# Side-chain requirements of a minibinder against an acyl carrier protein

The target was an acyl carrier protein from Methylophilaceae: MTDTLKIISQLIADKLEVDVETIKPESNLTELGMDSLDTFDIIFSAEDTFNIKVPNDKVDIATVQDVANLADALISEQHPK

The starting design was a 65-residue minibinder: QEEEEEEEEEEILRRRYREGLIIIFIIMRRAYSFPPYKNPSFRKAVRKALRRILEQLEAALAAAQ

The target site combined a hydrophobic helical patch (Leu37, Phe40, Ile43, Phe44), acidic residues (Asp35, Asp38, Asp41, Glu47, Asp48) and a loop spanning Lys53 to Asp60. The binder's first helix covered the patch and loop, while its second lay beside target residues 35 to 41.

All structures and binding outcomes described here were computed, not measured. Each variant was made from, and compared with, the best design so far, termed the parent sequence.

## 1. Arg29Met/Leu54Asp

The Arg29Met/Leu54Asp change was predicted to hurt binding severely. In the parent, Arg29 paired with target Glu47 and hydrogen-bonded to the target's Val54 backbone, while Leu54 rested against target Asp35 and Ser36. The variant could not be placed reliably, so lost polar bonds and repulsion between aspartates remained only plausible causes.

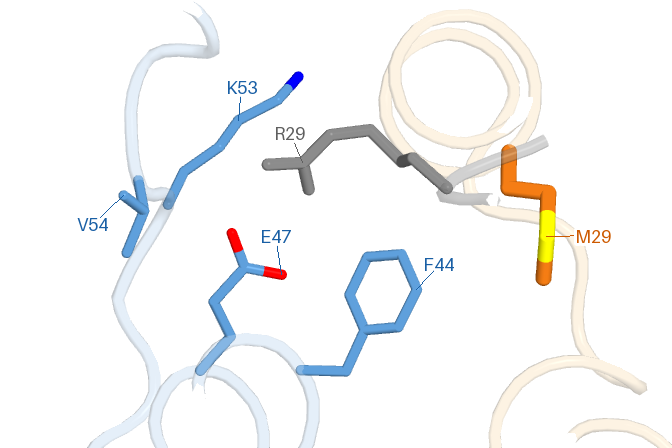
Arg29Met beside target Phe44, Glu47, Lys53 and Val54, with the old side chain gray, the new orange and target residues blue. Only one of the repeated predictions is pictured each time, with dashes for its possible hydrogen bonds; a bond that most other predictions lack is treated as absent in the text.

## 2. Leu21Ile/Phe25Asn

Leu21Ile/Phe25Asn represented a loss for predicted binding. Phe25, on the first helix, had bridged the target's patch and loop; asparagine reached only target Phe40 and Asn56. Ile21 added contact with Phe40, apparently too little to replace the ring's hydrophobic surface.

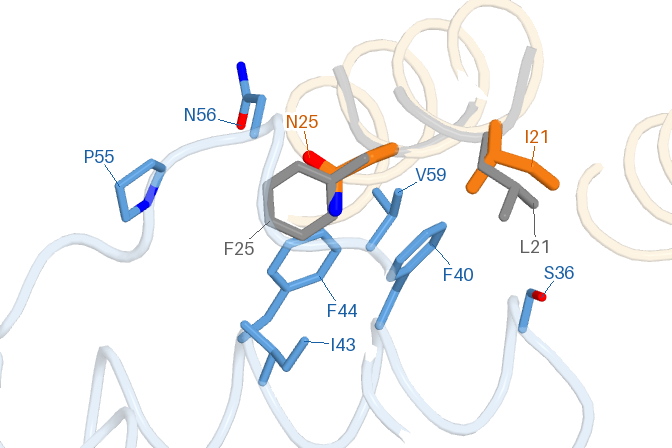
Phe25Asn and Leu21Ile with target Phe40, Ile43, Phe44, Asn56 and Val59.

## 3. Ser33Arg/Arg51Lys

With Ser33Arg/Arg51Lys, modelled affinity was essentially neither raised nor lowered, and the parent was retained. Binder position 33 made no lasting contact in either form. Lys51 preserved the salt bridge to target Asp35 and touched target Leu37, suggesting that either positive side chain served.

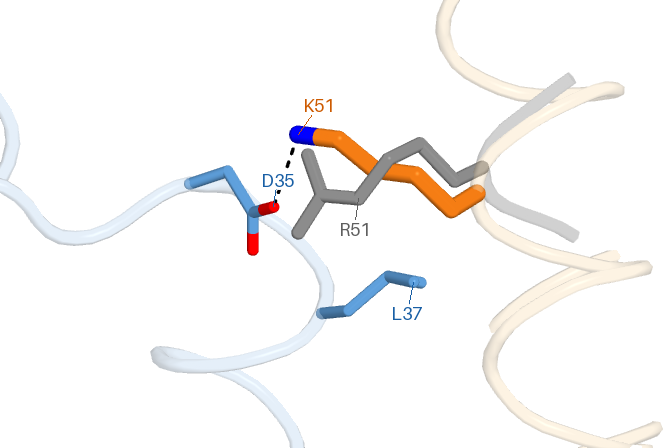
Arg51Lys with target Asp35 and Leu37.

## 4. Arg18Leu/Leu54Phe

Between Arg18Leu/Leu54Phe and the parent sequence, the predicted advantage lay with the parent. Leucine forfeited Arg18's salt bridge to target Asp60 and its hydrogen bond to the Asp57 backbone, probably loosening the hold on the target loop. Binder Phe54 kept target Ser36 but lost Asp35, so either mutation could have contributed.

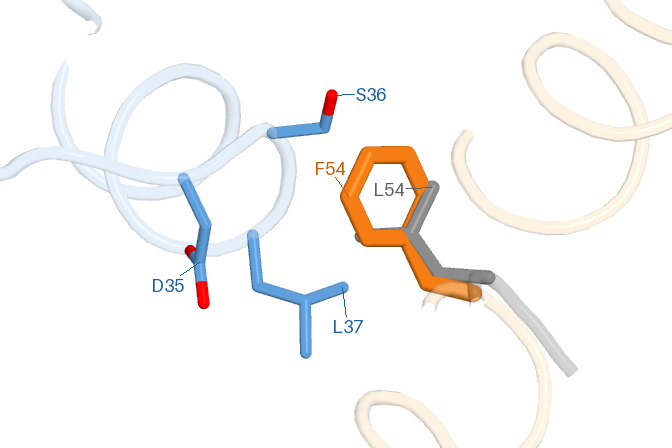
Leu54Phe with target Asp35, Ser36 and Leu37.

## 5. Leu21Trp/Ile26Val/Arg29Asp

The Leu21Trp/Ile26Val/Arg29Asp change greatly weakened computed binding, and no dependable complex emerged. Binder Leu21 and Ile26 had touched target Val59 and Asn56, respectively. Aspartate may have been repelled by target Glu47, although tryptophan's bulk could also have interfered.

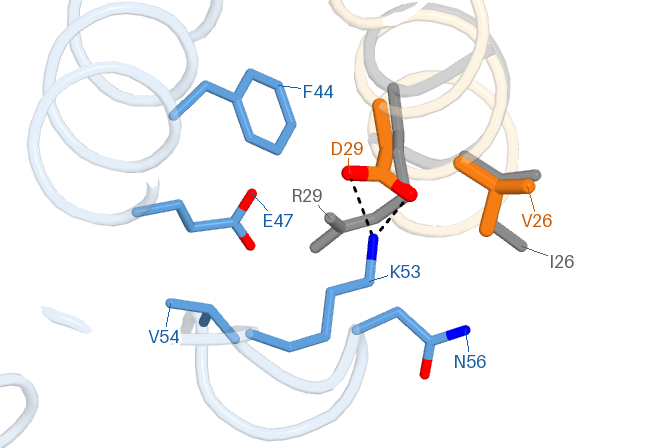
Arg29Asp and Ile26Val with target Phe44, Glu47, Lys53, Val54 and Asn56.

## 6. Phe25Trp/Arg29Glu/Arg47Tyr

As modelled, Phe25Trp/Arg29Glu/Arg47Tyr was a loss for binding. Trp25 maintained the ring's contacts. Glu29 paired with target Lys53, but gave up the backbone bond and faced the like charge of target Glu47. On the binder's second helix, Tyr47 exchanged salt bridges to target Asp38 and Asp41 for a hydrogen bond to Asp38 and contact with Leu37. Poorer charge matching seemed the likely cost.

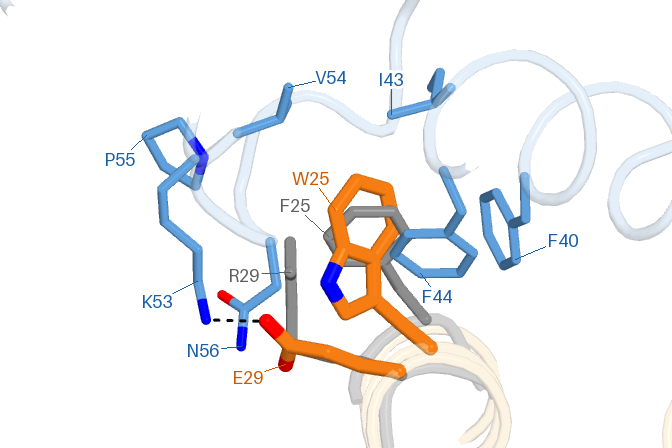
Phe25Trp and Arg29Glu with target Phe40, Ile43, Phe44 and Lys53 to Asn56.

## 7. Phe25Val/Met28His

Phe25Val/Met28His lowered the expected affinity relative to the parent. Valine, like asparagine, reached only target Phe40 and Asn56. His28 retained methionine's contacts with target Leu37, Phe40 and Phe44 and added a hydrogen bond to Asp41, which seemingly could not offset the reduced packing.

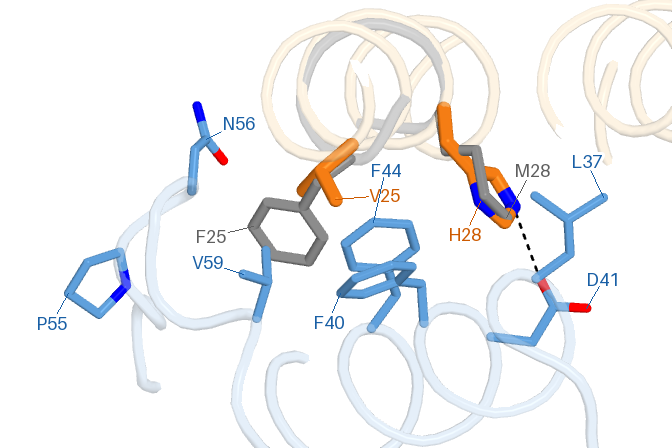
Phe25Val and Met28His with target Leu37, Phe40, Asp41, Phe44 and Asn56.

## 8. Leu21Ile/Arg29Met

Against Leu21Ile/Arg29Met, the parent held a large predicted advantage. The variant had no trustworthy binding geometry. Because Ile21 had permitted one in variant 2, whereas neither Met29 variant did, suspicion fell on methionine, which cannot reproduce arginine's bonds to target Glu47 and Val54.

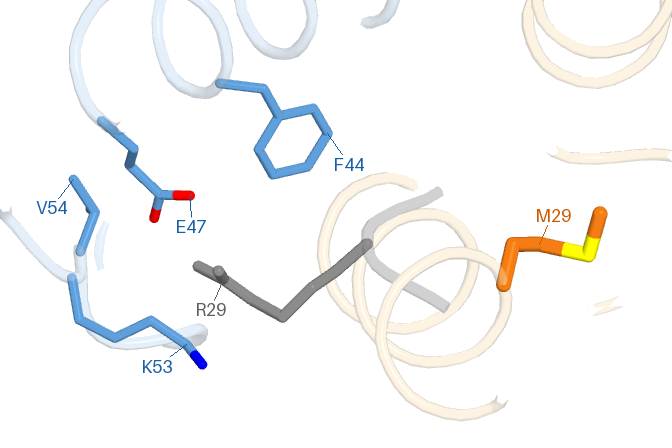
Arg29Met laid onto the parent's pose, with target Phe44, Glu47, Lys53 and Val54.

## 9. Phe25Tyr/Ile26Tyr

The Phe25Tyr/Ile26Tyr change hurt predicted binding. Tyr25 kept most of the ring's packing and hydrogen-bonded to the target's Val54 backbone. However, Tyr26 only grazed target Asn56, which binder Ile22 no longer reached. The larger side chains may have fitted the loop less well.

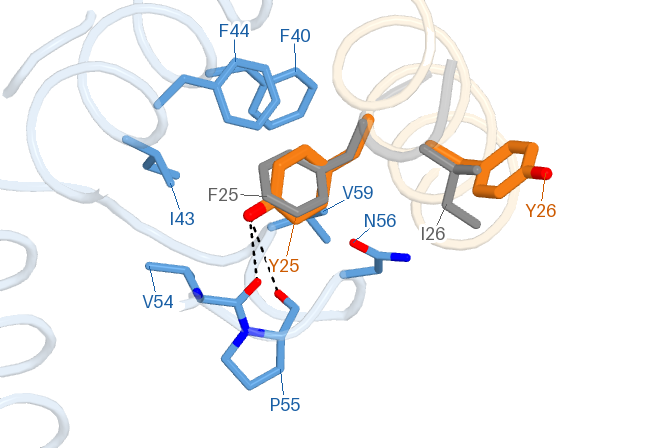
Phe25Tyr and Ile26Tyr with target Phe40, Phe44, Val54 and Asn56.

## 10. Gln1Asn/Tyr32Arg

Gln1Asn/Tyr32Arg amounted to a gain for modelled binding and became the parent sequence. Tyr32, on the first helix, had hydrogen-bonded to target Asp41; arginine instead formed a salt bridge with target Asp48 while still lying against Phe44. Binder residue 1 had no stable contact, making this charge pair the likelier cause, though it was not tested alone.

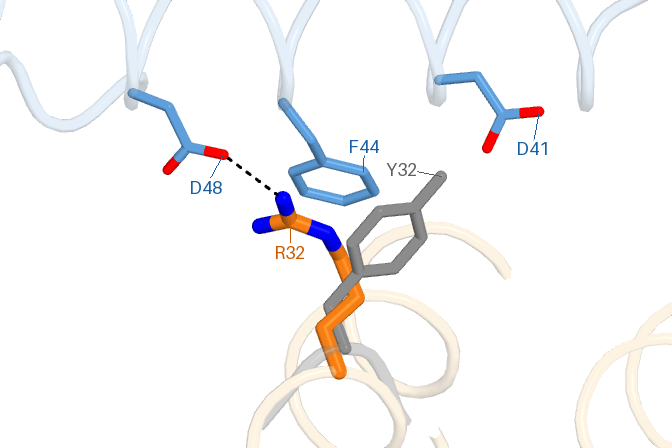
Tyr32Arg with target Asp41, Phe44 and Asp48.

## 11. Leu13Ala/Ile23Ser

With Leu13Ala/Ile23Ser, predicted affinity rose, and both mutations were carried forward. Neither first-helix position engaged the target steadily before or after, and binder Arg18 lost its contact with target Val59. The contacts did not explain the improvement.

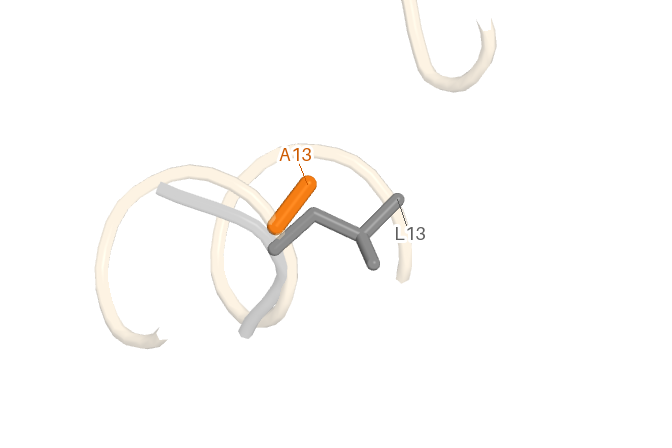
Leu13Ala, with no target residue near enough to be drawn.

## 12. Pro36Leu/Arg51Lys/Glu55Val

Comparing Pro36Leu/Arg51Lys/Glu55Val with the parent gave the computed advantage to the variant, which replaced it. Lys51 kept the salt bridge to target Asp35 and shifted its packing to target Leu37. Binder positions 36, in a loop, and 55, on the second helix, made no persistent contact. Since Arg51Lys had also appeared in a neutral variant, the source of the gain was unclear.

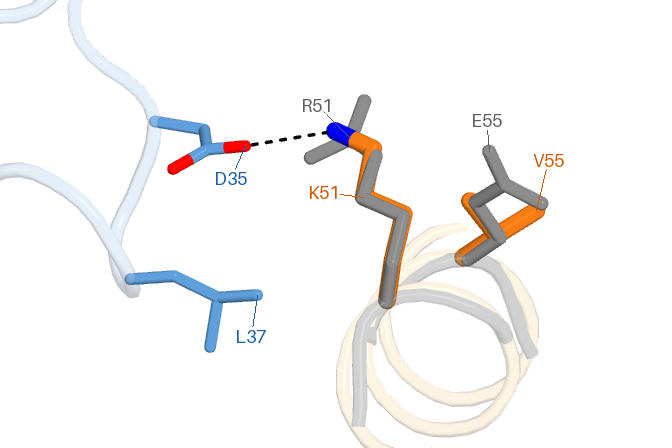
Arg51Lys and Glu55Val with target Asp35 and Leu37.

## 13. Ile22Ser/Phe25Arg/Leu50Ala

The Ile22Ser/Phe25Arg/Leu50Ala change was predicted to impair binding. Ser22 and Arg25 both hydrogen-bonded to the target loop's backbone, but the former lost packing against target Asp57 and Val59, and the latter against Ile43. Binder Ala50 still touched target Leu37. Polar bonds appeared a poor exchange for hydrophobic contact here.

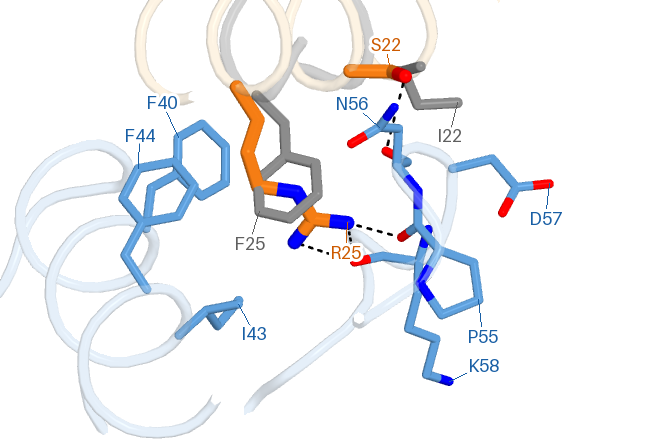
Phe25Arg and Ile22Ser with target Phe40, Ile43, Phe44 and Pro55 to Lys58.

## 14. Phe25Ala/Arg32His

By prediction, Phe25Ala/Arg32His was a heavy loss for binding. Alanine touched only target Phe40, and histidine stayed against target Phe44 without the salt bridge to Asp48. Removing central packing and a charge pair together probably accounted for the size of the decline.

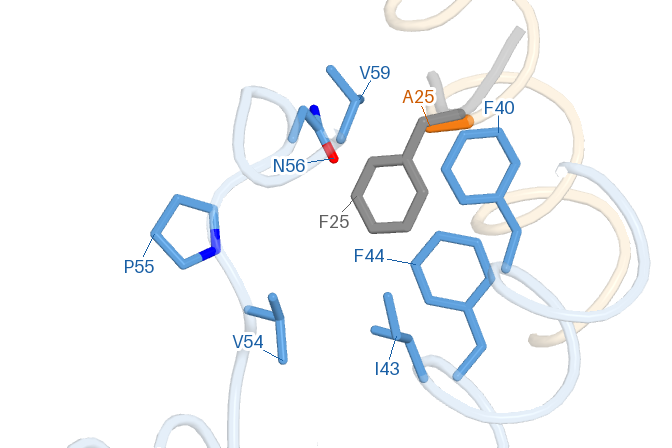
Phe25Ala with target Phe40, Ile43, Phe44 and Asn56.

## 15. Phe25Tyr/Arg47Asn

Relative to the parent, Phe25Tyr/Arg47Asn reduced the modelled affinity. Tyr25 added hydrogen bonds to the target's Glu47 and Val54 backbone, but binder Leu21 and Ile22 lost their loop contacts. Binder Asn47, short and neutral, surrendered salt bridges to target Asp35, Asp38 and Asp41. Either loss could have outweighed the new bonds.

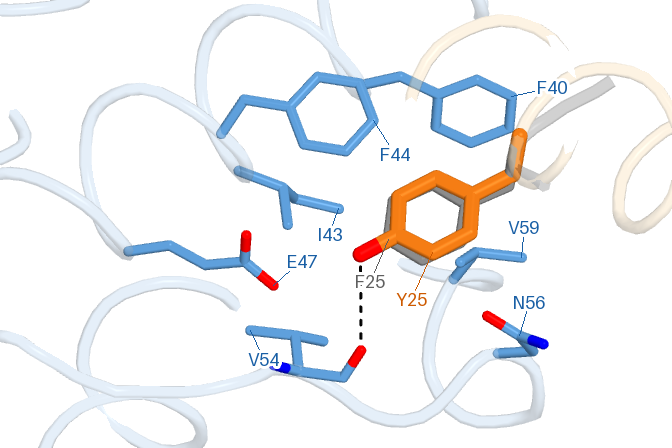
Phe25Tyr with target Phe40, Phe44, Glu47, Val54 and Val59.

## 16. Glu2Pro/Ile53Glu

Glu2Pro/Ile53Glu roughly tied with the parent in predicted binding and was not adopted. These binder positions, on the first and second helices respectively, lacked consistent target contacts in both designs, which may explain the tolerance.

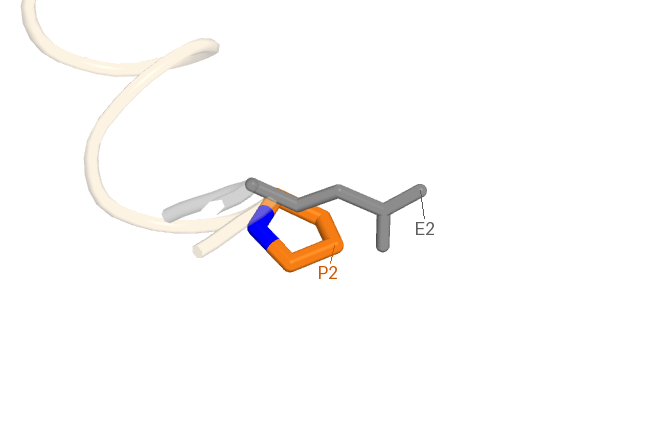
Glu2Pro, with no target residue within drawing distance.

## 17. Leu21Phe/Phe25Leu/Leu54Lys

The Leu21Phe/Phe25Leu/Leu54Lys change sharply weakened computed binding. Phe21 gained contact with target Phe40 and Asp60, but Leu25 traded target Ile43 for Val59, and Lys54 lost leucine's contact with target Asp35 without forming a salt bridge. Leucine may have filled the patch less well than a ring, although these modest shifts did not fully explain so large a drop.

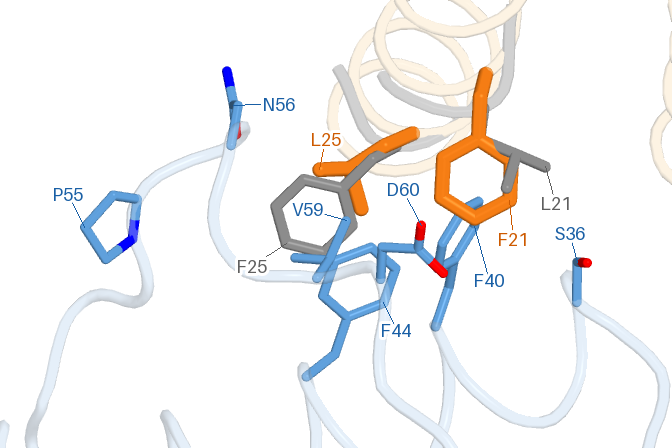
Phe25Leu and Leu21Phe with target Phe40, Phe44, Asn56, Val59 and Asp60.

## The final design and the target's preferences

Variant 12 was the best design, with predicted binding far better than at the start. It carried Gln1Asn/Leu13Ala/Ile23Ser/Tyr32Arg/Pro36Leu/Arg51Lys/Glu55Val.

Its sequence was: NEEEEEEEEEEIARRRYREGLISIFIIMRRARSFPLYKNPSFRKAVRKALKRILVQLEAALAAAQ

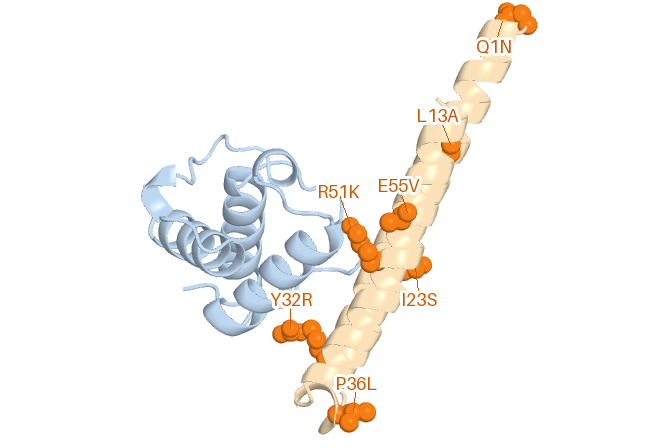
The final complex, with the target pale blue, the binder pale orange and side chains differing from the start as orange spheres.

The predictions favored a hydrophobic centre on the binder's first helix, with Phe25 against target Phe40, Ile43 and Phe44. Binder Ile24 and Met28 shared this patch, Leu21, Ile22 and Ile26 lined the target loop, and Leu50 and Leu54 supplied packing from the second helix.

Around this centre they favored long, positive side chains facing the target's acids: Arg18 at Asp60, Arg29 at Glu47 and the loop backbone, Arg32 at Asp48, Arg47 at Asp35, Asp38 and Asp41, and lysine or arginine at position 51 facing Asp35.

The predictions argued against neutralizing or reversing these charges, especially at Arg29, and against trading hydrophobic packing for hydrogen bonds. Every variant that replaced Phe25, even with another aromatic residue, also fared worse, although each carried other mutations that may have shared the cost.